# Editing an antibody Fv against a YHS domain protein

The target is a YHS domain-containing (seleno)protein from an uncultured Ruegeria species, possibly one domain of it: MFYTANGLAVSGYDAVTYFKIGTPMPGKPDISLMWKGAVWRFASEENRDRFERNPRAFAPQFGGYCAYAMVQGLLSSTDPRAWQIVDGKLYLTHSATIERVWKQNVSQNIREAEGHWPQVLYH

The starting antibody Fv: VH: EVQLVQSGRGLVRPGGSLRLSCAASGFTFSKDIMSWVRQGPGMGLEWVSTISRSGGRSYYVDSVKGRFTISRDNSKDTLFLHMTSLRAEDTAVYYCAKFVVSYLGRQYSASWGQGTLVTVSS VL: DIVMTQSPSTLSASVGDRVTITCRASQSDDNLDAWYQQKPGKAPKLLMYKSNILQTGVPSRFSGSGSGTEFTLTISSLQTDDFATYYCQKFLFVFYTFGPGTKVEIK

Co-folded model of the target and the binder:
């Protein structure tokens, strides 16, 4: 289950560009696909093809919910420009402010967030 | 029904120490973060500290860092605030509080203890 | 660190008046917002959150608007029970900040 804004994963940003060029980029509306209940947009057809071949290589951890909120066992929205790749995995956070707090203890934050995911989805 | 029952008032000299307690009932204590909020005489509300569900993480307002320690005993459903190196400006009513935020902030509730007056004076 | 202000700090009004209290935050974060009422010697009482979601039992004369860096609390027709101090709050996850308060007094 992925966090979506108006049905869009990663708020319509291209999930592949984080890995390929290290930059968040908006995807184009006409370059998209549906995967796991969300619409994924891409900046190029090449990136869409890369994602389609192996979506789990590029999809954000914790369903694209805020990684720092996940440390607290909470679900929160994310800003696609507040991101970090750690050991080949994409983490999104709520804002630039939360991104800074997240980065202060990344290894511990990941471990604790993993303890809540995916159980946090079930009330 | 959520209930937060706090320890009685405290009088302490500057430099002294005091431990506040807050007994919780009516909810599963270990599933919620807990906070302390204080209010000086004639002053506004000031958030003091928050503790994670397990007690593994604690957060403090800058003015109390290094002097105050928040803790919890989930087996006894009790929240604590251990205060040391107390100053006159720490004089306040201290409230324990439960602020519950649900899925994406769609629900919010707040429960407060009755308050504990702490007076720091010579 | 979010710096919060409220205006006015003190407000004198009569029963029946429309009053508006404004809260400003220093940053344009998507933090959630809330309003509390507090009477002397009592714990604060949550009135509303997310600008306009009223708690059960809060009269409809209370309303809110705005978000982000500026949000308001309005009492459409002030009643005797409404003379109190009002605090705004911003919160996100485990982070909580209160405004300095607005005291509403009898004119």
């Amino acid at each position: 289950m992925f966090y979506t804004a108006n049905g869009l994963a990663v708020s319509g940003y291209d999930a592949v560009t984080y890995f390929k060029i290290g930059t968040p980029m908006p995807g184009k509306p006409d370059i998209s696909l549906m995967w796991k209940g969300a619409v994924w947009r891409f900046a190029s057809e090449e990136n869409r093809d890369r994602f389609e071949r192996n979506p789990r290589a590029f999809a954000p951890q914790f369903g694209g919910y805020c990684a720092y909120a996940m440390v607290q066992g909470l679900l929160s929205s994310t800003d696609p420009r507040a991101w970090q790749i750690v050991d080949g995995k994409l983490y999104l956070t709520h804002s630039a402010t939360i991104e800074r707090v997240w980065k202060q203890n990344v290894s511990q934050n990941i471990r604790e967030a993993e303890g809540h995911w995916p159980q946090v989805l079930y009330h | 029904e959520v209930q937060l029952v706090q320890s009685g008032r405290g009088l302490v000299r500057p430099g002294g120490s005091l431990r506040l307690s807050c007994a919780a009932s009516g909810f599963t204590f270990s599933k919620d973060i807990m906070s302390w909020v204080r209010q000086g005489p004639g002053m506004g509300l000031e958030w003091v500290s928050t503790i994670s569900r397990s007690g593994g993480r604690s957060y403090y307002v800058d003015s109390v860092k290094g002097r105050f320690t928040i803790s919890r005993d989930n087996s006894k459903d009790t929240l604590f605030l251990h205060m040391t190196s107390l100053r006159a400006e720490d004089t306040a009513v201290y409230y324990c509080a439960k602020f519950v935020v649900s899925y994406l902030g769609r629900q919010y509730s707040a429960s407060w203890g009755q308050g504990t007056l702490v007076t720091v004076s010579s | 660190d979010i710096v919060m202000t409220q205006s006015p700090s003190t407000l004198s009004a009569s029963v029946g008046d429309r009053v508006t209290i404004t809260c400003r935050a220093s940053q344009s974060d998507d933090n959630l917002d809330a309003w509390y009422q507090q009477k002397p010697g009592k714990a604060p009482k949550l009135l509303m959150y997310k600008s306009n979601i009223l708690q059960t039992g809060v009269p409809s004369r209370f309303s809110g608007s705005g978000s982000g860096t500026e949000f308001t609390l309005t009492i459409s027709s002030l009643q005797t029970d409404d003379f109190a101090t009002y605090y705004c709050q911003k919160f996100l996850f485990v982070f909580y900040t209160f405004g300095p308060g607005t005291k509403v007094e009898i004119k």

The site combines helical target residues, including Y68, A69, V71, Q72, I98, N109 and E112, with loop residues such as Y65, C66, G73 to S77 and H94. At the start, CDR-H2 reaches V71 to G73, N109 and E112, CDR-H3 lies against Y65, L75 and S76, and CDR-L3 covers a largely nonpolar patch around Y68 and I98.

Antibody residues are marked VH or VL and numbered sequentially along each chain; unmarked residues belong to the target. All structures and binding effects here are computed estimates that experiments would have to confirm.

## Design 1: VL L92H/F93L

VL L92 rests on H94 and I98, while VL F93 spreads across C66, Y68, A69, L74, S76, H94 and I98. Editing both is expected to reduce affinity, so the starting design remains the current lead.

The variant has no reliable docked structure. A polar histidine and a smaller leucine probably cover this patch less well, though their effects cannot be separated.

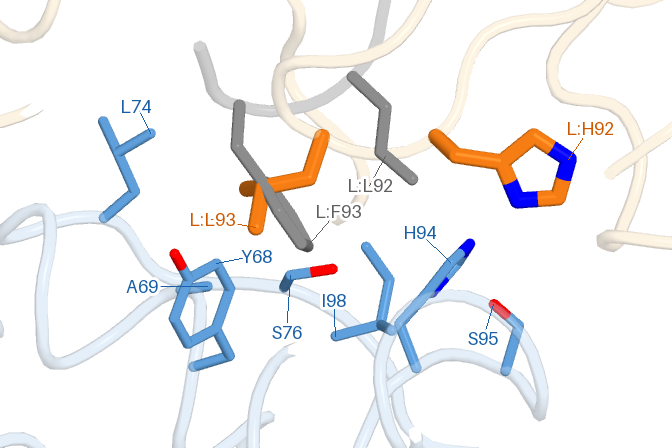
VL L92H/F93L near target Y68, L74, H94 and I98, with old side chains gray, new ones orange and target residues blue. Dashes in these pictures mark polar contacts in a single prediction; only those that persist from model to model count as bonds in the text.

## Design 2: VH I33L/R53M

VH I33 has no consistent target contact, and VH R53 lies against G73. Predicted binding is improved, and this becomes the current lead.

VH L33 now reaches L74, and VH M53 keeps the G73 contact. Leucine branches farther from the backbone than isoleucine, which may help it reach, while methionine offers flexible packing without a charge to accommodate. Either edit could account for the gain.

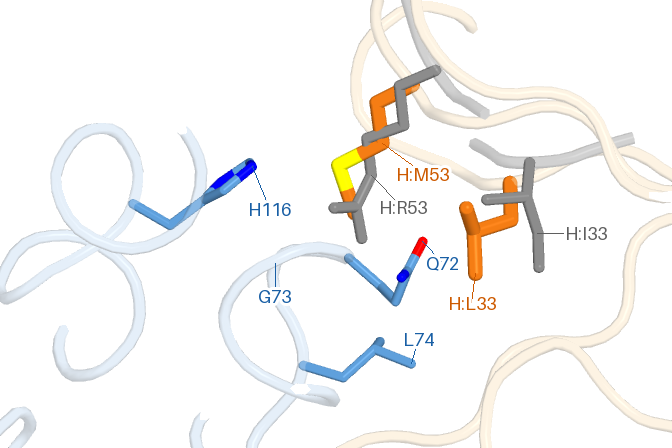
VH I33L/R53M beside target Q72, G73 and L74.

## Design 3: VH Y59K with VL L92F

In the current lead, VH Y59 hydrogen bonds to Y68 and Q72, and VL L92 contacts H94 and I98. Computed binding goes down sharply, and neither edit is kept.

The model cannot place this variant with confidence. A flexible, charged lysine is unlikely to reproduce the geometry of the tyrosine hydroxyl, and phenylalanine may fit the leucine's space awkwardly.

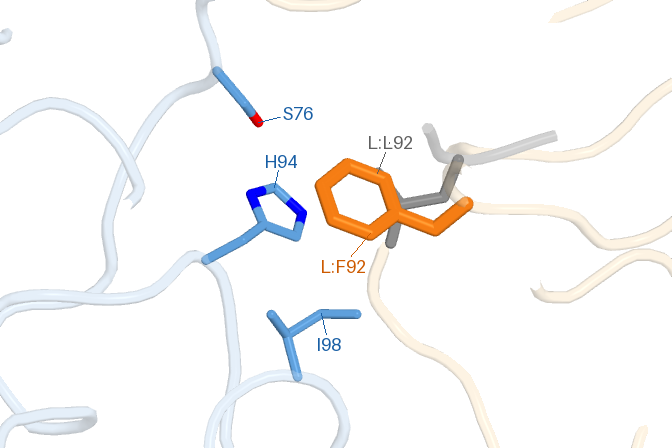
VL L92F with target S76, H94 and I98.

## Design 4: VH R57N/L104R

VH R57 lies on V71, hydrogen bonds to N109 and forms a salt bridge with E112. VH L104 nestles against Y3, Y65, L75 and S76. The pair is predicted to be very harmful and is dropped.

No dependable binding mode emerges. Plausibly, asparagine is too short and lacks the charge to serve E112, while the new arginine puts a charge on a mostly hydrophobic surface.

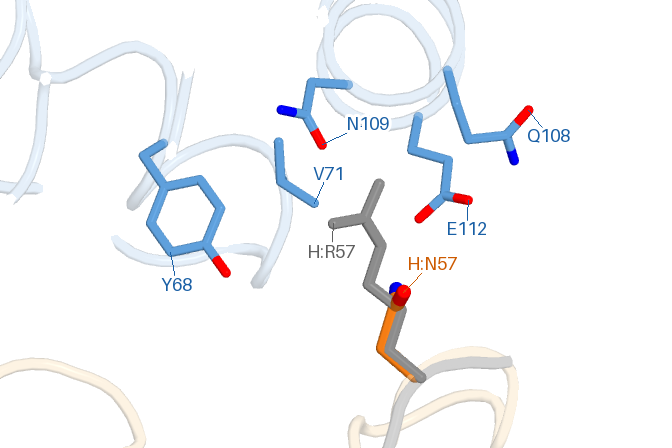
VH R57N, laid onto the earlier design's pose, near target V71, N109 and E112.

## Design 5: VL D29S/F95L

VL D29 only grazes H94, S95 and T97, whereas VL F95 sits against Y68. Predicted binding is reduced, leaving the current lead in place.

Neither new side chain holds a steady contact, and VL F93 also loses Y68. Weaker aromatic packing around that tyrosine is a reasonable explanation, although the serine may contribute.

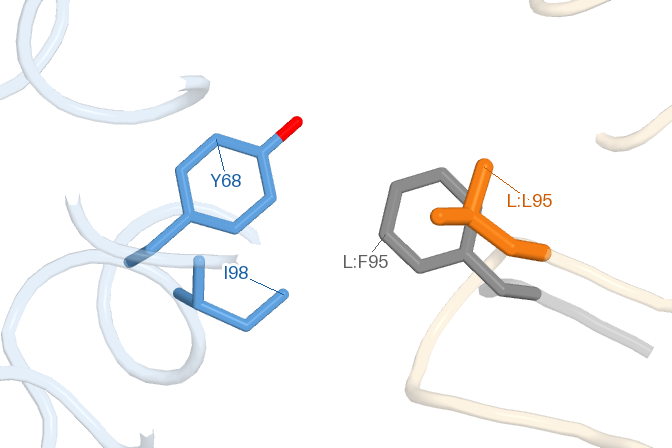
VL F95L beside target Y68 and I98.

## Design 6: VH L104R with VL L92W

These edits replace the VH leucine on Y3, Y65, L75 and S76 and the VL leucine on H94 and I98. They are expected to reduce affinity greatly, so both leucines stay.

The complex is too uncertain to read contacts from. Arginine again seems a poor match for the nonpolar loop surface, and tryptophan may be too bulky beside H94.

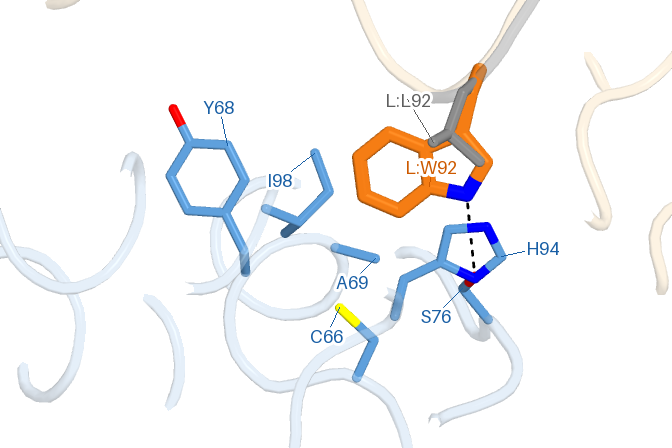
VL L92W among target Y68, S76, H94 and I98.

## Design 7: VH L33D with VL L92G

VH L33 touches L74, and VL L92 covers H94 and I98. Computed binding falls steeply, and the design is set aside.

Here too the docking is unresolved. Aspartate would bring a charge next to a leucine, and glycine removes a packing side chain while loosening the loop. Both could be costly.

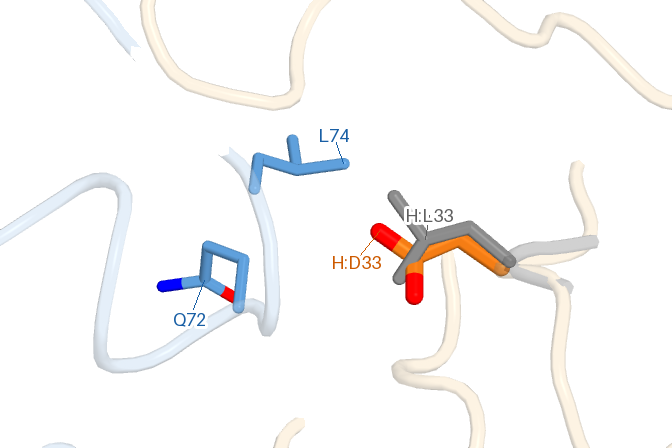
VH L33D, laid onto the earlier design's pose, near target Q72 and L74.

## Design 8: VL D30N/L92F

VL D30 and VL L92 both contact H94, and the leucine also meets I98. The combination is predicted to be harmful and is not carried forward.

VL F92 keeps both contacts and adds S76, but VL N30 only brushes H94. Elsewhere, VH L33 loses L74, VH M53 loses G73, and VL F93 loses C66. The larger ring may shift how the whole Fv sits, giving up more than it gains.

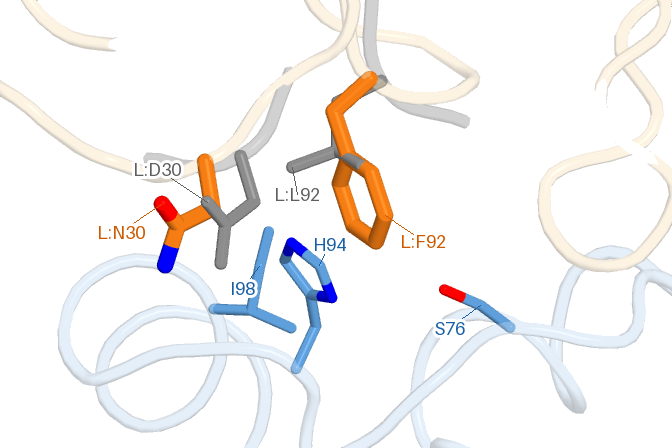
VL D30N/L92F near target S76, H94 and I98.

## Design 9: VH S102D with VL D30Q

VH S102 makes no lasting target contact, and VL D30 leans on H94. These edits are expected to enhance affinity, and both join the current lead.

VL Q30 still meets H94, VH D102 stays clear of the target, and VL F93 loses Y68. A longer, neutral side chain might suit the edge of the site, but the contacts do not explain the gain.

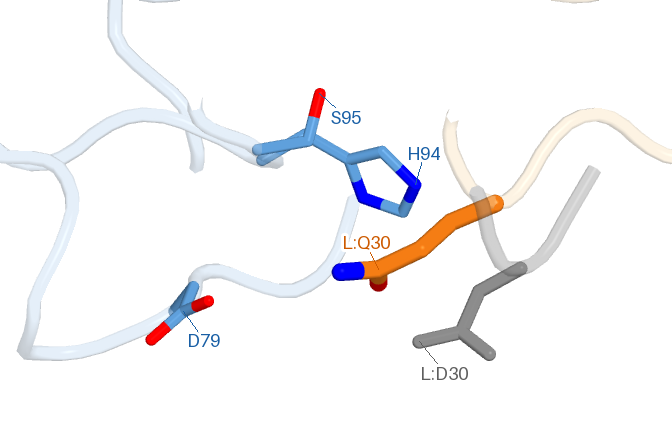
VL D30Q beside target D79, H94 and S95.

## Design 10: VH Y59N with VL L92F

VH Y59 hydrogen bonds to Q72 in this lead, and VL L92 still lies on H94 and I98. Computed binding goes down, so the current lead stands.

VH N59 has no stable contact, and VL F92 trades H94 for T97. VH Y103 gains a backbone hydrogen bond with L75, but VL F93 loses L74 and VL F95 loses Y68. Asparagine is probably too short to replace tyrosine, and CDR-L3 again appears disturbed.

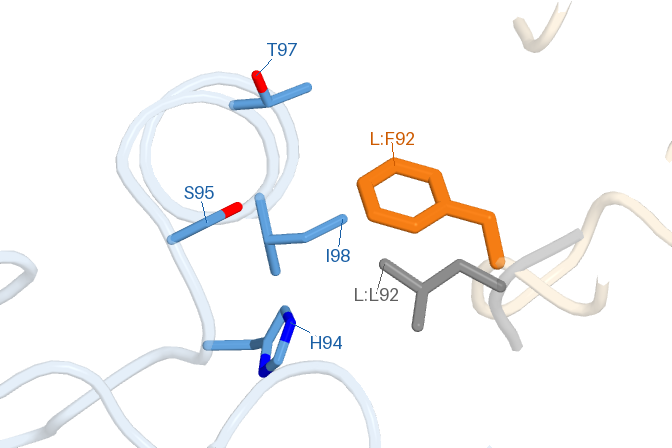
VL L92F near target H94, T97 and I98.

## Design 11: VH K31R/R57I

VH K31 lightly touches H123. VH R57 packs against V71 and E112, with its hydrogen bond to N109 and salt bridge to E112. Predicted binding is reduced, and the edits are discarded.

Several contacts appear: VH R31 hydrogen bonds to H123, VH I57 rests on Q108 and E112, VH S54 hydrogen bonds to E112, VH L33 meets Q72, and VH M53 meets H116. However, the arginine's polar links are gone, VH L104 loses Y3, and VL F93 loses L74. The new contacts apparently do not compensate.

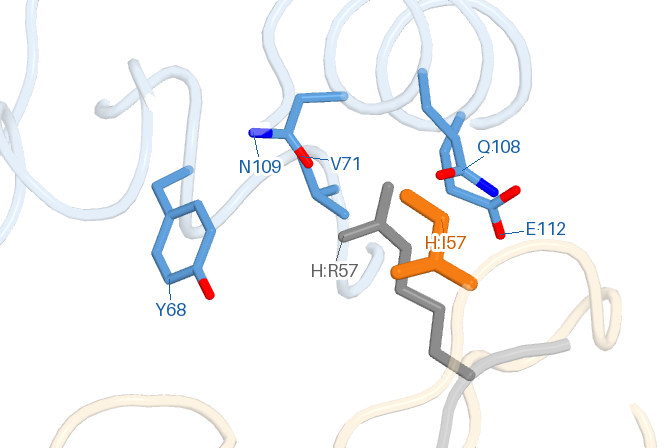
VH R57I near target V71, Q108, N109 and E112.

## Design 12: VH L33A with VL D29Y

VH L33 contacts L74, and VL D29 now rests against T97 and hydrogen bonds to it. This pair is predicted to be strongly harmful and is not retained.

VH A33 no longer reaches the target. VL Y29 packs against T97, while VL Q27 takes over the hydrogen bond. VH M53 loses G73, VL Q30 loses H94, and VL F93 loses L74, suggesting a looser fit around the target's G73 and L74 loop.

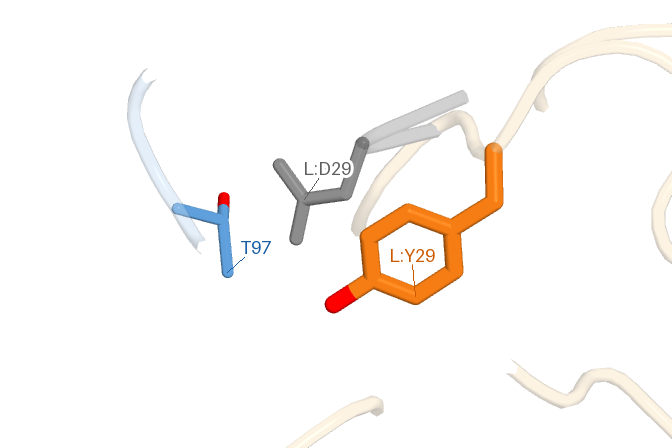
VL D29Y beside target T97, with the old binder laid onto the new pose.

## Design 13: VH Q107S with VL D29Q

VH Q107 has no regular target contact, while VL D29 makes its hydrogen bond and packing contact with T97. Computed binding goes up, making this the current lead.

VH S107 remains off the target, VL Q29 only skims T97, and VL Q30 loses H94. The contacts offer no explanation for the improvement, but they suggest the T97 hydrogen bond is dispensable.

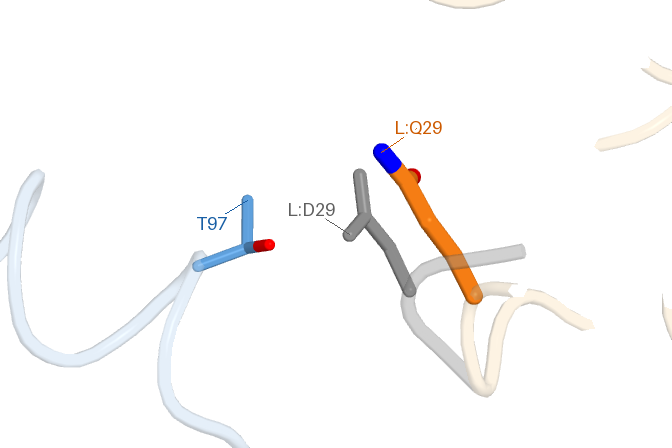
VL D29Q next to target T97.

## Design 14: VH Y59N with VL F93M

VH Y59 hydrogen bonds to Y68 and Q72, and VL F93 contacts C66, A69, L74, S76, H94 and I98. Replacing them is expected to reduce affinity substantially, so both are retained.

VH N59 again fails to engage. VL M93 picks up Y68 but gives up L74 and S76, although VH Y103 now meets L74. Methionine probably fills this broad space less well than a flat ring, adding to the likely cost of the lost hydrogen bonds.

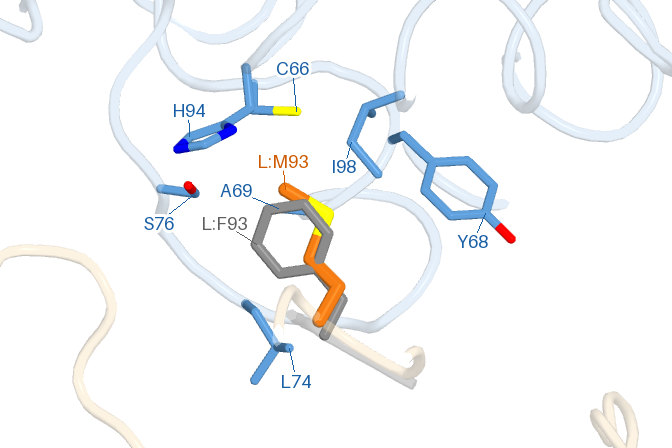
VL F93M surrounded by target C66, Y68, A69, L74, S76, H94 and I98.

## Design 15: VH R57K/Y59H

VH R57 engages V71, N109 and E112, and nearby VH Y59 bonds to Y68 and Q72. Predicted binding is much reduced, and the current lead is unchanged.

VH K57 preserves the packing and the N109 hydrogen bond but not the salt bridge. VH H59 makes only a glancing contact with Y68, which VL F93 regains. Even these conservative edits seem to miss the reach and geometry the polar partners need.

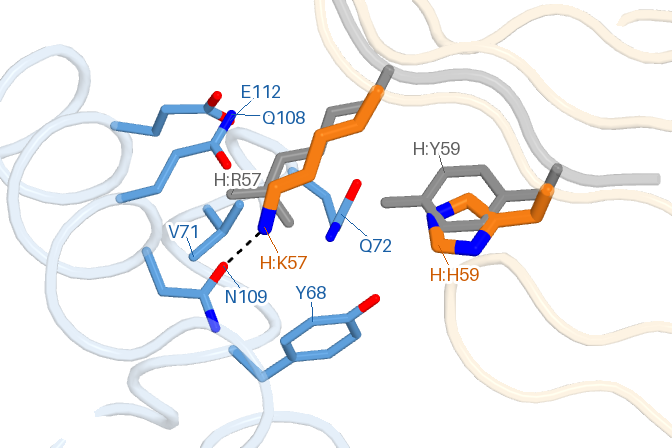
VH R57K/Y59H facing target Y68, Q72, N109 and E112.

## Design 16: VH S52T with VL L92T

VH S52 just brushes Q72, and VL L92 sits on H94 and I98. Computed binding drops heavily, and neither edit is adopted.

VH T52 touches Q72 as lightly as before. VL T92 keeps I98 but loses H94, and VL F95 loses Y68. The shorter, more polar residue in CDR-L3 is the likelier cause, though it is not tested alone.

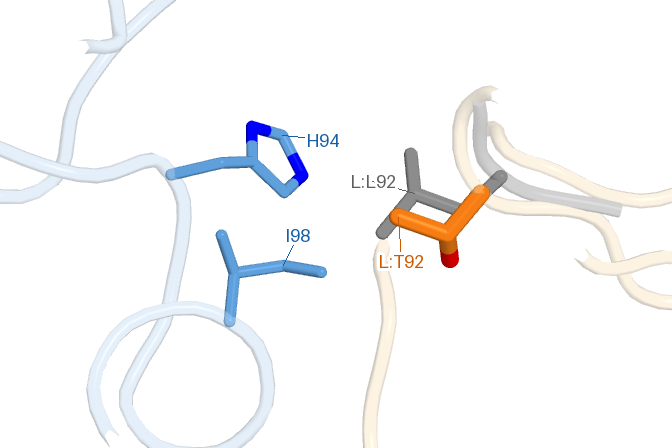
VL L92T beside target H94 and I98.

## The final design

The best overall is design 13, carrying VH I33L/R53M/S102D/Q107S and VL D29Q/D30Q. Its predicted binding is greatly improved over the start, and its interface is modelled with confidence.

Final sequence: VH: EVQLVQSGRGLVRPGGSLRLSCAASGFTFSKDLMSWVRQGPGMGLEWVSTISMSGGRSYYVDSVKGRFTISRDNSKDTLFLHMTSLRAEDTAVYYCAKFVVDYLGRSYSASWGQGTLVTVSS VL: DIVMTQSPSTLSASVGDRVTITCRASQSQQNLDAWYQQKPGKAPKLLMYKSNILQTGVPSRFSGSGSGTEFTLTISSLQTDDFATYYCQKFLFVFYTFGPGTKVEIK

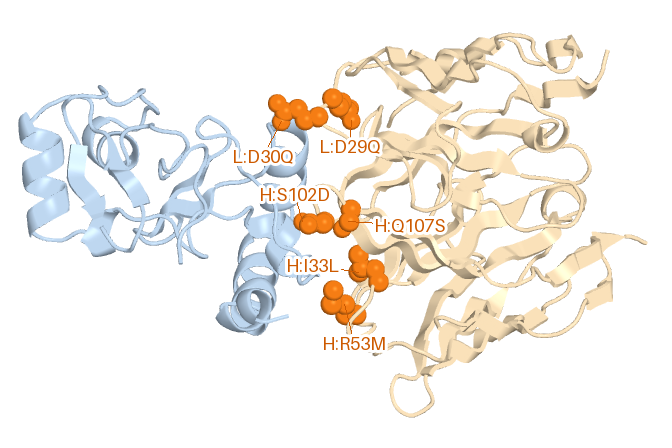
The final complex, with the target pale blue, the binder pale orange and side chains that differ from the start as orange spheres.

## What this target wants from a binder

The predictions favor a hydrophobic CDR-L3: leucine at VL 92 against H94 and I98, phenylalanine at VL 93 spanning A69, L74 and H94, and phenylalanine at VL 95 against Y68, I98 and V101. They also favor leucine at VH 104 on Y3, Y65 and L75. On the polar side, they favor arginine at VH 57 for N109 and E112, and tyrosine at VH 59 for Y68 and Q72.

The computed gains come from around that core: leucine and methionine at VH 33 and 53, glutamines at VL 29 and 30, and the noncontacting VH D102 and S107. Since edits always come in pairs, none earns individual credit or blame.

Taken together, the predictions argue against resizing VL L92, removing the CDR-L3 phenylalanines, putting charge at VH 33 or 104, or replacing VH R57 and Y59, even with similar residues.